Scientist: How does the starting antibody Fv sit on its target, the methylated DNA–protein cysteine S-methyltransferase-related PWHR motif protein from Geotalea?

Target: MKSPNNYSHIYSIVACIPNGRVATYGQIARLAGIPGGARLVGYALSVLADRSIPWHRVVNARGEISPRSGSVTAGDVQRLRLEEEGVQFDRQGRIVLSRYQWRQQHGARQIA

Starting design: VH: QVQLQESGPGLVKPSETLSLTCAVSGHSISKSDYLGWIRQPPGRGLEWIGSIIVRRRTSTNPSLKSRATISVDTSKNQFSLKLNSVTAADTAVYYCARFDVQLYAFAYWGQGTLVTVSS VL: DIQLTQSPSFLSASVGDRVTIICRASQGINHGLAWYQQKPGKAPKLLIYAADILQSGVPSRFSGSGSGTEFTLTISSLQPEDFATYYCQQSYDTLFTFGQGTKVEIK

Predicted complex (target, then binder):
Amino acid sequence: MKSPNNYSHIYSIVACIPNGRVATYGQIARLAGIPGGARLVGYALSVLADRSIPWHRVVNARGEISPRSGSVTAGDVQRLRLEEEGVQFDRQGRIVLSRYQWRQQHGARQIA
Amino acid sequence: QVQLQESGPGLVKPSETLSLTCAVSGHSISKSDYLGWIRQPPGRGLEWIGSIIVRRRTSTNPSLKSRATISVDTSKNQFSLKLNSVTAADTAVYYCARFDVQLYAFAYWGQGTLVTVSS
Amino acid sequence: DIQLTQSPSFLSASVGDRVTIICRASQGINHGLAWYQQKPGKAPKLLIYAADILQSGVPSRFSGSGSGTEFTLTISSLQPEDFATYYCQQSYDTLFTFGQGTKVEIK
């Protein structure tokens, strides 16, 4: 499997999203040092081979599962995995990001 | 420890409705469960009938069109299959199964129940 | 519909043989494939999920490989208890489908 160097960095950041939390594609892009690269993050996850990476914890900026996440089954599984982790979806299929969005303050990209 | 057990009549007359229930033990059915029905005509292969995610999606094999209905009763910890207007071609062993979203597969199966369509 | 075609449909093998079963999908399904074993009178038993991950409690002589459109189930050294029918099944699309099955019989 051939992957650009940015993909391995993206995957390492996604691997840090805690159980029961979500991150947006834009958030992952900023943490990976590619602000504005949300679409690149989406593509990197669409070609992800390592199934231990919690791709299911990445959602769009509205807190929704992307309709382009590969297949309808993949979207169903993503939601069910998040629900097993205690993440709630509202009637419109959205996650309240203020409640569930991953907060990587001290350890992420700040002082270190 | 999750166990599934099919129940229902073993004989159904042509044109009538086949009705089966799957009792689940060792796990409480929640609105996020992914449950399915699969059948196997005698001497033949497995055929997926349909699946249900409670409150979200029911999917049915196009070959069964609108004849199949899957429903869930969480208070009884059961889910059911109704198949309308049966013919001899619907004679099969019927399995209920639970899809495991971590495994992306049907990991839990009932033992199966034979339903014969005959007058 | 995503069609799954298994080959061979039937094979005869001896204890100790290496057995290879192929499942081909009519379109790309990434890793959305499972393998089941079924013995007469019994329900199918999950062997391999996500194309290549061994289910808990399944002997290590079983392995899966492939992605996209071609998948392989391998039994490295066939044992007497492995004579059964094997099915692939895709869950990539919500309209799930099974392969037609491969019956493995003793030679």
């Amino acid at each position: 499997m051939k992957s650009p160097n940015n993909y391995s960095h993206i995957y390492s950041i996604v691997a840090c999203i805690p159980n029961g939390r979500v991150a947006t594609y834009g958030q992952i892009a900023r943490l990976a040092g590619i602000p504005g690269g949300a679409r690149l993050v989406g593509y990197a996850l669409s070609v992800l081979a390592d199934r231990s990476i919690p791709w299911h914890r990445v959602v769009n900026a509205r807190g929704e599962i992307s309709p382009r996440s590969g297949s309808v089954t993949a979207g169903d599984v993503q939601r069910l995995r998040l629900e097993e982790e205690g993440v709630q979806f509202d009637r419109q299929g959205r996650i309240v990001l203020s409640r569930y969005q991953w907060r990587q303050q001290h350890g992420a990209r700040q002082i270190a | 420890q999750v166990q599934l057990q099919e129940s229902g009549p073993g004989l159904v007359k042509p044109s009538e409705t086949l009705s089966l229930t799957c009792a689940v033990s060792g796990h409480s059915i929640s609105k996020s469960d992914y449950l399915g029905w699969i059948r196997q005509p005698p001497g033949r292969g497995l055929e997926w009938i349909g699946s249900i995610i409670v409150r979200r999606r029911t999917s049915t094999n196009p070959s069964l069109k609108s004849r199949a209905t899957i429903s869930v009763d969480t208070s009884k910890n059961q889910f059911s299959l109704k198949l309308n207007s049966v013919t001899a071609a619907d004679t099969a062993v019927y399995y209920c199964a639970r899809f495991d979203v971590q495994l992306y597969a049907f990991a839990y199966w009932g033992q199966g129940t034979l339903v014969t369509v005959s007058s | 519909d995503i069609q799954l075609t298994q080959s061979p449909s039937f094979l005869s093998a001896s204890v100790g043989d290496r057995v290879t079963i192929i499942c081909r999908a009519s379109q790309g399904i990434n890793h959305g494939l499972a393998w089941y074993q079924q013995k007469p009178g019994k329900a199918p038993k999950l062997l391999i999920y996500a194309a290549d991950i061994l289910q808990s409690g399944v002997p290590s002589r079983f392995s899966g490989s492939g992605s996209g459109t071609e998948f392989t189930l391998t039994i490295s050294s066939l044992q007497p208890e492995d004579f059964a029918t094997y099915y692939c099944q895709q869950s990539y699309d919500t309209l799930f489908t099974f392969g037609q099955g491969t019956k493995v019989e003793i030679k």

Colleague: All structures and outcomes here are predictions, not measurements. Numbering runs sequentially along each chain. Heavy-chain Tyr34, Ile53 and Val101 cover target Leu80, while heavy-chain Arg56 and Arg57 form salt bridges with target Asp76 on the same helix. The light-chain CDR-L3 backbone hydrogen-bonds to target Thr73, and light-chain His31 and Asp52 hold target Arg51, in a loop.

Scientist: What comes of heavy-chain arginine 57 to leucine, with light-chain histidine 31 to glutamine, aspartate 52 to lysine and serine 91 to glutamine?

Colleague: The predicted effect is strongly negative. No reliable placement emerges, plausibly because salt bridges to target Asp76 and Arg51 are removed together.

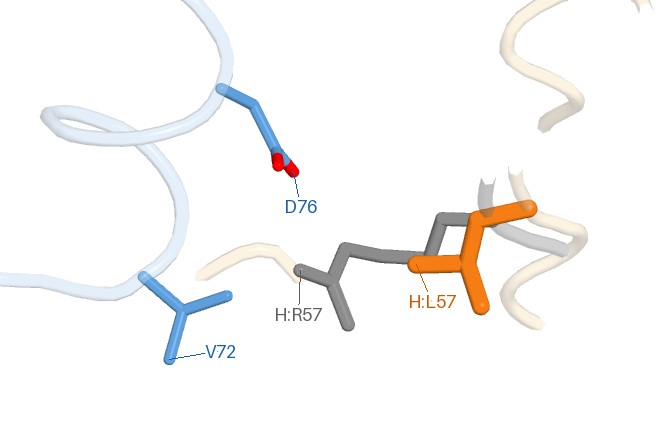
Heavy-chain arginine 57 to leucine, overlaid on the earlier pose near target Val72 and Asp76, with the old side chain gray, the new orange and the target blue. In every panel, a dashed line is a polar contact in that particular model; only those that persist from model to model count as bonds in the text.

Scientist: And light-chain histidine 31 to tyrosine with aspartate 93 to tyrosine?

Colleague: About neutral, so the starting design stays. Light-chain Tyr31 trades target Arg51 for Ala49, and light-chain Tyr93 meets target Val72 while keeping its backbone bond. Gains and losses may cancel.

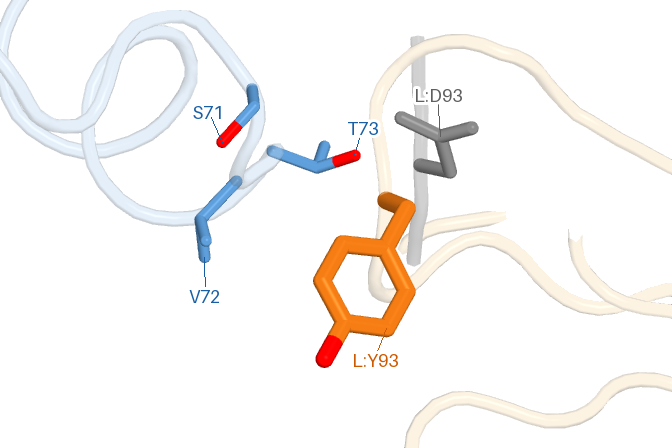
Light-chain aspartate 93 to tyrosine, beside target Val72 and Thr73.

Scientist: What about heavy-chain arginine 56 to lysine and light-chain phenylalanine 96 to tyrosine?

Colleague: This trial's predicted effect is negative, and the pose is uncertain. Lysine keeps the charge but may not reproduce arginine's contacts with target Asp76 and Arg79. The added hydroxyl near target Thr73 could also matter.

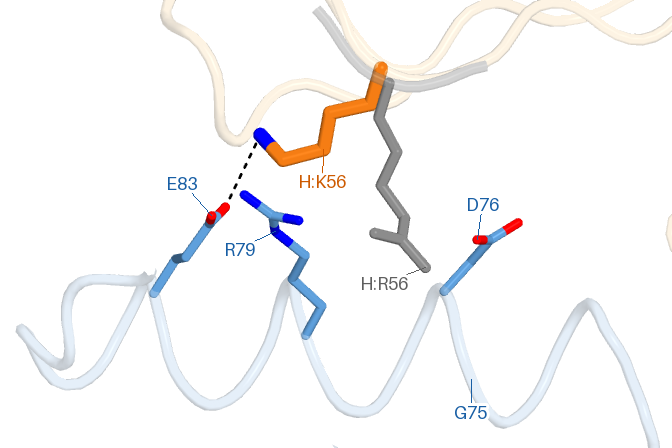
Heavy-chain arginine 56 to lysine, near target Asp76 and Arg79.

Scientist: Suppose the heavy chain takes serine 32 to tryptophan, isoleucine 53 to asparagine, arginine 56 to isoleucine and arginine 57 to asparagine?

Colleague: The prediction is negative. The tryptophan reaches target Leu80, Arg81 and Glu84, but neither asparagine holds a contact, and CDR-H2 loses its salt bridges to target Asp76.

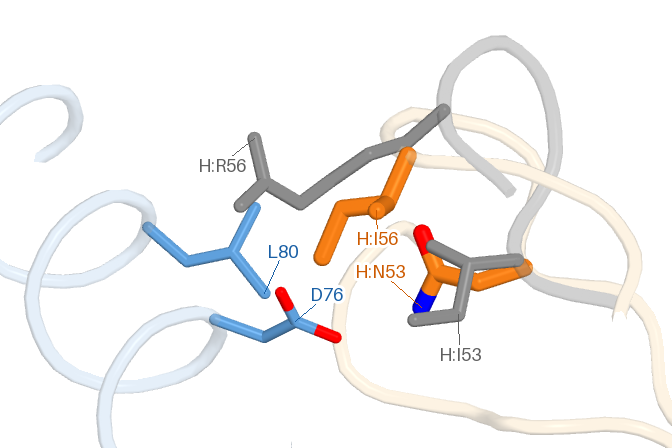
Heavy-chain arginine 56 to isoleucine and isoleucine 53 to asparagine near target Asp76 and Leu80, with the old binder overlaid on the new pose.

Scientist: How about heavy-chain serine 32 to isoleucine, arginine 56 to alanine and valine 101 to threonine, plus light-chain tyrosine 92 to serine?

Colleague: A large negative effect is predicted, with no dependable pose. Alanine cannot pair with target Asp76, threonine brings polarity beside target Leu80, and serine lacks the ring that lay against target Ser71. Any could contribute.

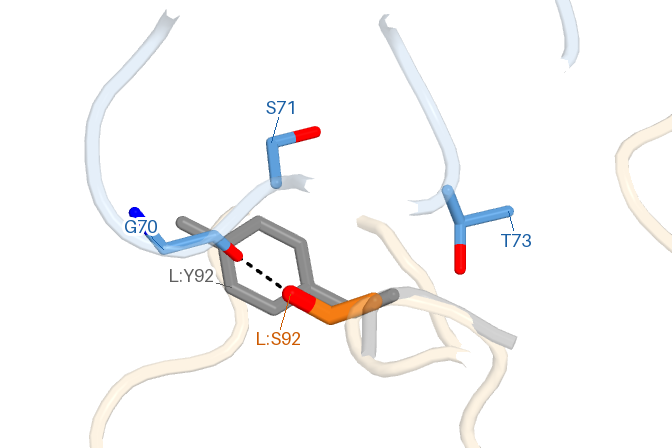
Light-chain tyrosine 92 to serine, near target Gly70 and Ser71.

Scientist: And heavy-chain phenylalanine 99 to lysine with light-chain tyrosine 92 to glutamate?

Colleague: The predicted effect is sharply negative, leaving the placement unresolved. Charges replace rings near target Val77 and Ser71, and burying them may be costly.

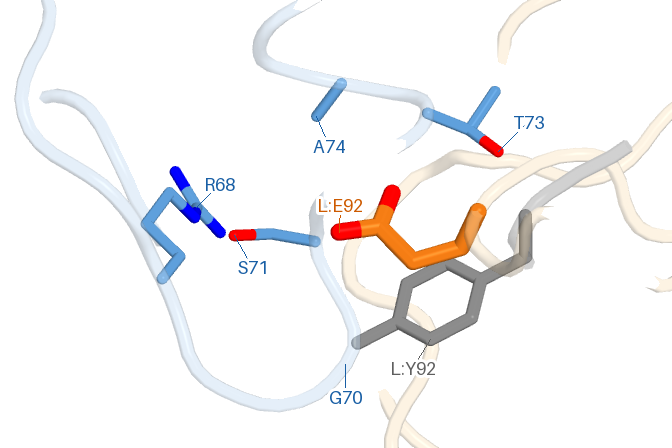
Light-chain tyrosine 92 to glutamate, near target Ser71 and Thr73.

Scientist: What follows from heavy-chain serine 32 to tyrosine and valine 101 to leucine, with light-chain histidine 31 to asparagine?

Colleague: The predicted effect is positive, making this the best design so far. In CDR-H1, where serine only grazed the helix, tyrosine lies against target Glu83 and Glu84 and hydrogen-bonds to the former's backbone. In CDR-H3, the longer leucine reaches target Val77 as well as Leu80 and Arg81. This coverage seems to outweigh the losses: light-chain Asn31 lets go of target Arg51, and heavy-chain Gln102 loses its bond to target Glu84.

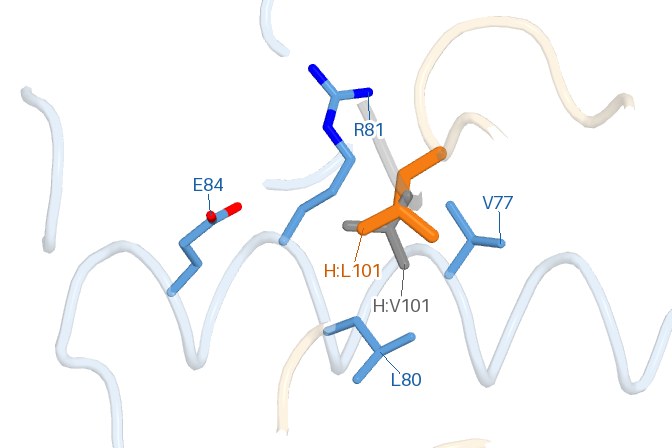
Heavy-chain valine 101 to leucine, among target Val77, Leu80 and Arg81.

Scientist: From there, what about heavy-chain arginine 57 to tyrosine and phenylalanine 99 to leucine?

Colleague: It comes out strongly negative. Tyrosine still hydrogen-bonds to target Asp76 but cannot form a salt bridge, suggesting that charge matters. The leucine, like the phenylalanine, only brushes the target, so contacts reveal little about its role.

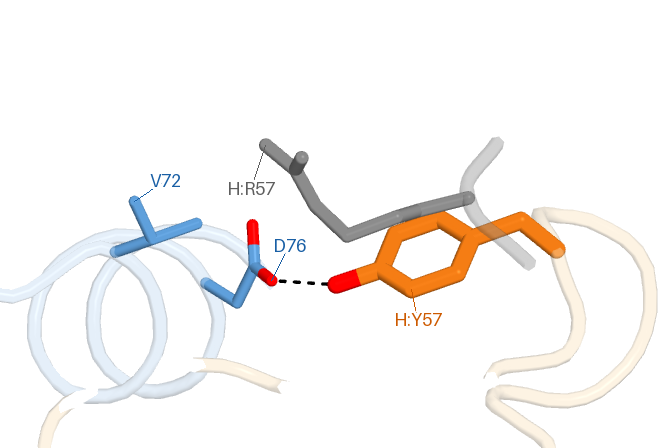
Heavy-chain arginine 57 to tyrosine, near target Val72 and Asp76.

Scientist: And heavy-chain tyrosine 32 to asparagine and leucine 103 to arginine, with light-chain tyrosine 92 to phenylalanine and aspartate 93 to proline?

Colleague: The prediction is heavily negative, without a trustworthy pose. Phenylalanine lacks the hydroxyl that bonded to the backbone of target Ser69 and Gly70, proline may distort CDR-L3, and the ring against target Glu83 is gone.

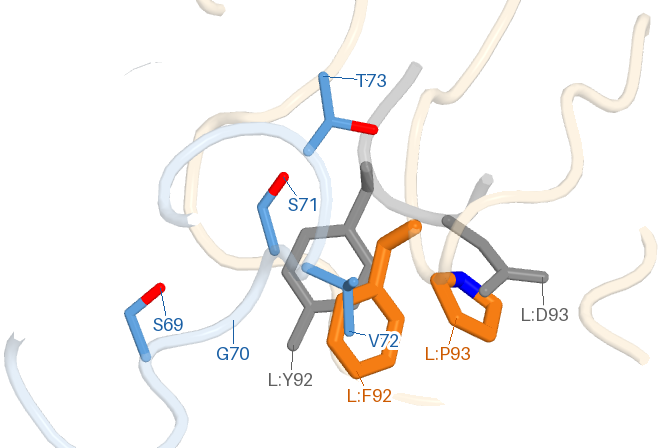
Light-chain tyrosine 92 to phenylalanine and aspartate 93 to proline, along target Ser69 through Thr73.

Scientist: What do heavy-chain arginine 57 to tyrosine and tyrosine 104 to tryptophan do?

Colleague: Their predicted effect is strongly negative. The pose is unclear, but a charged partner for target Asp76 is removed, and tryptophan might crowd target Trp55, Ala74 and Val77.

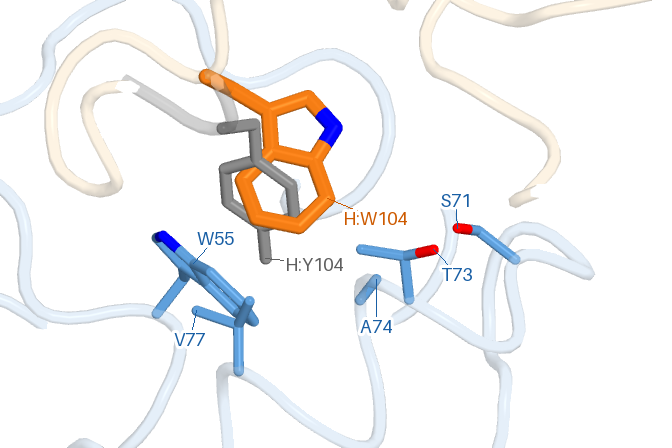
Heavy-chain tyrosine 104 to tryptophan, near target Trp55, Ala74 and Val77.

Scientist: How about heavy-chain isoleucine 53 to valine, with light-chain serine 91 to phenylalanine and threonine 94 to isoleucine?

Colleague: Essentially neutral, and they are not kept. Valine retains target Leu80, phenylalanine preserves the backbone bond to target Thr73, and light-chain Ile94 still meets target Val72. A backbone contact can survive a very different side chain.

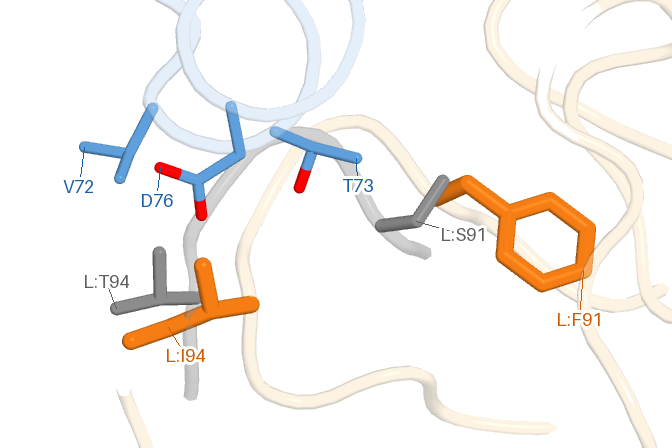
Light-chain threonine 94 to isoleucine and serine 91 to phenylalanine, near target Val72 and Thr73.

Scientist: And heavy-chain tyrosine 34 to glutamine, arginine 56 to tyrosine and tyrosine 104 to isoleucine, with light-chain serine 91 to arginine?

Colleague: Together they have a large negative predicted effect. Without a settled pose, the cause is unclear, though a bulky charge near target Thr73 or disturbed packing against target Arg79 could contribute.

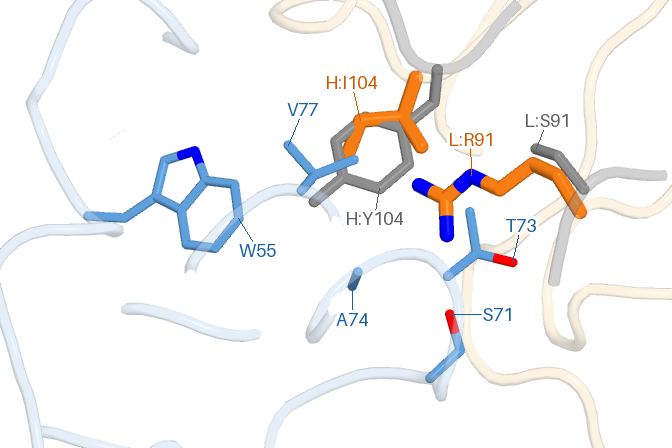
Heavy-chain tyrosine 104 to isoleucine and light-chain serine 91 to arginine, near target Thr73 and Val77.

Scientist: What of heavy-chain isoleucine 53 to tyrosine and leucine 103 to aspartate, with light-chain aspartate 93 to threonine and threonine 94 to glutamate?

Colleague: The prediction is steeply negative, and the binder cannot be placed reliably. Tyrosine may be too large beside target Leu80, and glutamate may suit nonpolar target Val72 poorly.

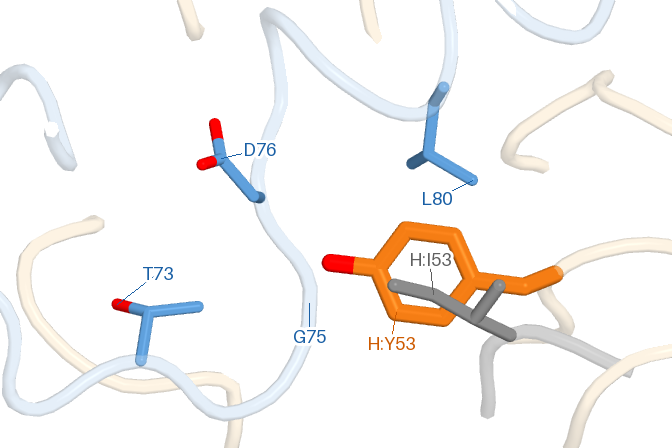
Heavy-chain isoleucine 53 to tyrosine, near target Asp76 and Leu80.

Scientist: And heavy-chain glutamine 102 to isoleucine with tyrosine 104 to isoleucine?

Colleague: A positive effect is predicted, and both replacements carry forward. Heavy-chain Ile102 only skims target Arg51 and Arg81, while heavy-chain Ile104 keeps target Val77 but gives up Trp55 and Ala74. These contacts do not explain the gain. Still, heavy-chain Ile104 appeared in an unfavorable combination earlier, so a group's result need not apply to each member.

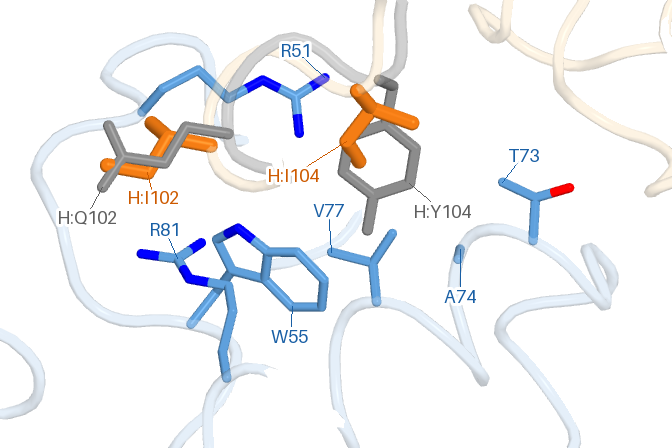
Heavy-chain tyrosine 104 to isoleucine and glutamine 102 to isoleucine, near target Arg51, Val77 and Arg81.

Scientist: What about heavy-chain tyrosine 32 to glutamine, arginine 56 to tyrosine and phenylalanine 99 to histidine, with light-chain serine 91 to aspartate?

Colleague: Here the predicted effect is strongly negative, with no convincing pose. In the best design so far, heavy-chain Tyr32 rests against target Glu83, heavy-chain Arg56 forms a salt bridge with it, and heavy-chain Phe99 meets target Thr73. Disturbing all these may be too costly.

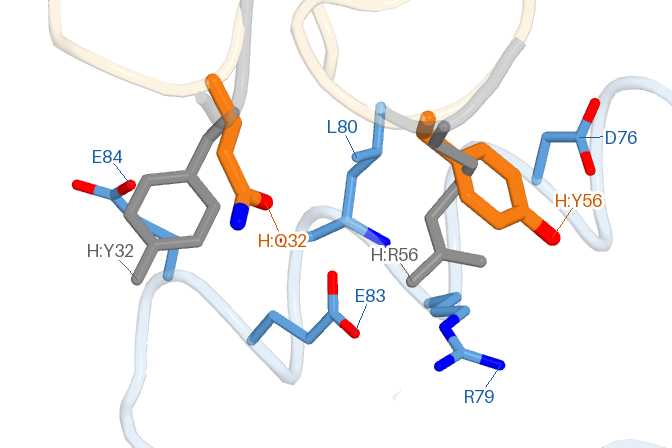
Heavy-chain arginine 56 to tyrosine and tyrosine 32 to glutamine, near target Arg79, Glu83 and Glu84.

Scientist: And heavy-chain serine 59 to tyrosine, with light-chain glycine 32 to aspartate, isoleucine 53 to serine and threonine 94 to serine?

Colleague: The predicted effect is positive, and all are kept. Previously idle positions now engage: the CDR-H2 tyrosine hydrogen-bonds to target Asp76, and the CDR-L1 aspartate forms a salt bridge with target Arg51. Light-chain Ser94 gains a backbone bond to target Thr73 as light-chain Asp93 loses its own, while light-chain Ser53 remains peripheral. The new polar contacts plausibly help, though none is tested alone.

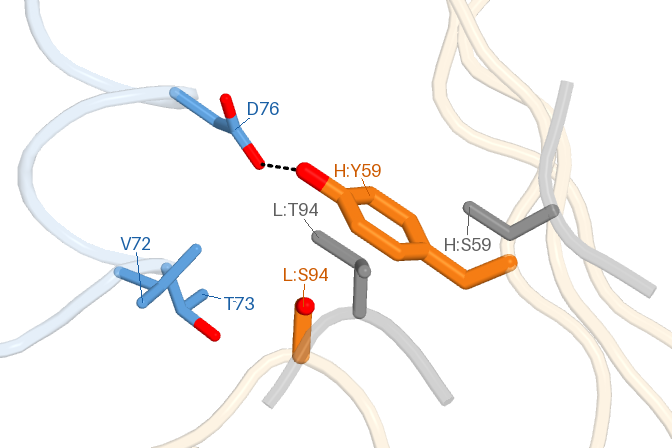
Light-chain threonine 94 to serine and heavy-chain serine 59 to tyrosine, near target Val72, Thr73 and Asp76.

Scientist: Which design is best overall?

Colleague: That one, combining the three favorable sets of replacements. It is predicted to be far better than the start, with a confidently modelled interface.

Final design: VH: QVQLQESGPGLVKPSETLSLTCAVSGHSISKYDYLGWIRQPPGRGLEWIGSIIVRRRTYTNPSLKSRATISVDTSKNQFSLKLNSVTAADTAVYYCARFDLILIAFAYWGQGTLVTVSS VL: DIQLTQSPSFLSASVGDRVTIICRASQGINNDLAWYQQKPGKAPKLLIYAADSLQSGVPSRFSGSGSGTEFTLTISSLQPEDFATYYCQQSYDSLFTFGQGTKVEIK

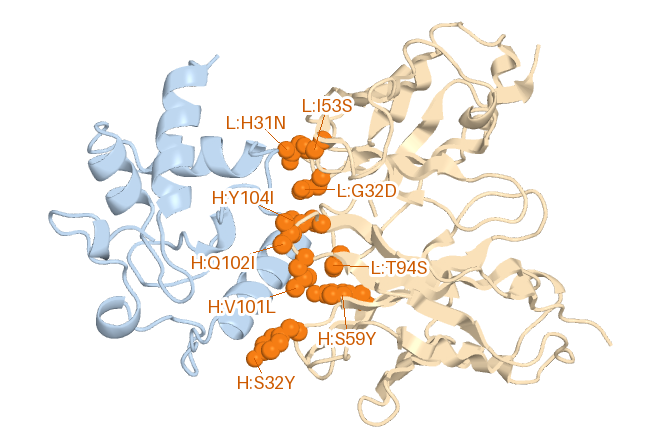
The final complex, with the target pale blue, the binder pale orange and side chains differing from the start as orange spheres.

Scientist: So what does this target want from a binder?

Colleague: The predictions favor aliphatic side chains over target Val77 and Leu80, from heavy-chain Ile53, Leu101 and Ile104, with the ring of heavy-chain Tyr32 against target Glu83 and Glu84. Around that patch they favor complementary polar partners: heavy-chain Arg57 and Tyr59 for target Asp76, heavy-chain Arg56 for target Glu83, and light-chain Asp32 for target Arg51. Light-chain Tyr92 and the neighboring backbone hold target Ser69 through Thr73.

They argue against replacing heavy-chain Arg56, Arg57 or Phe99, replacing light-chain Tyr92, or swapping heavy-chain Leu103 for a charged residue. Every such trial is negative, although each changes several positions, so individual blame remains an inference.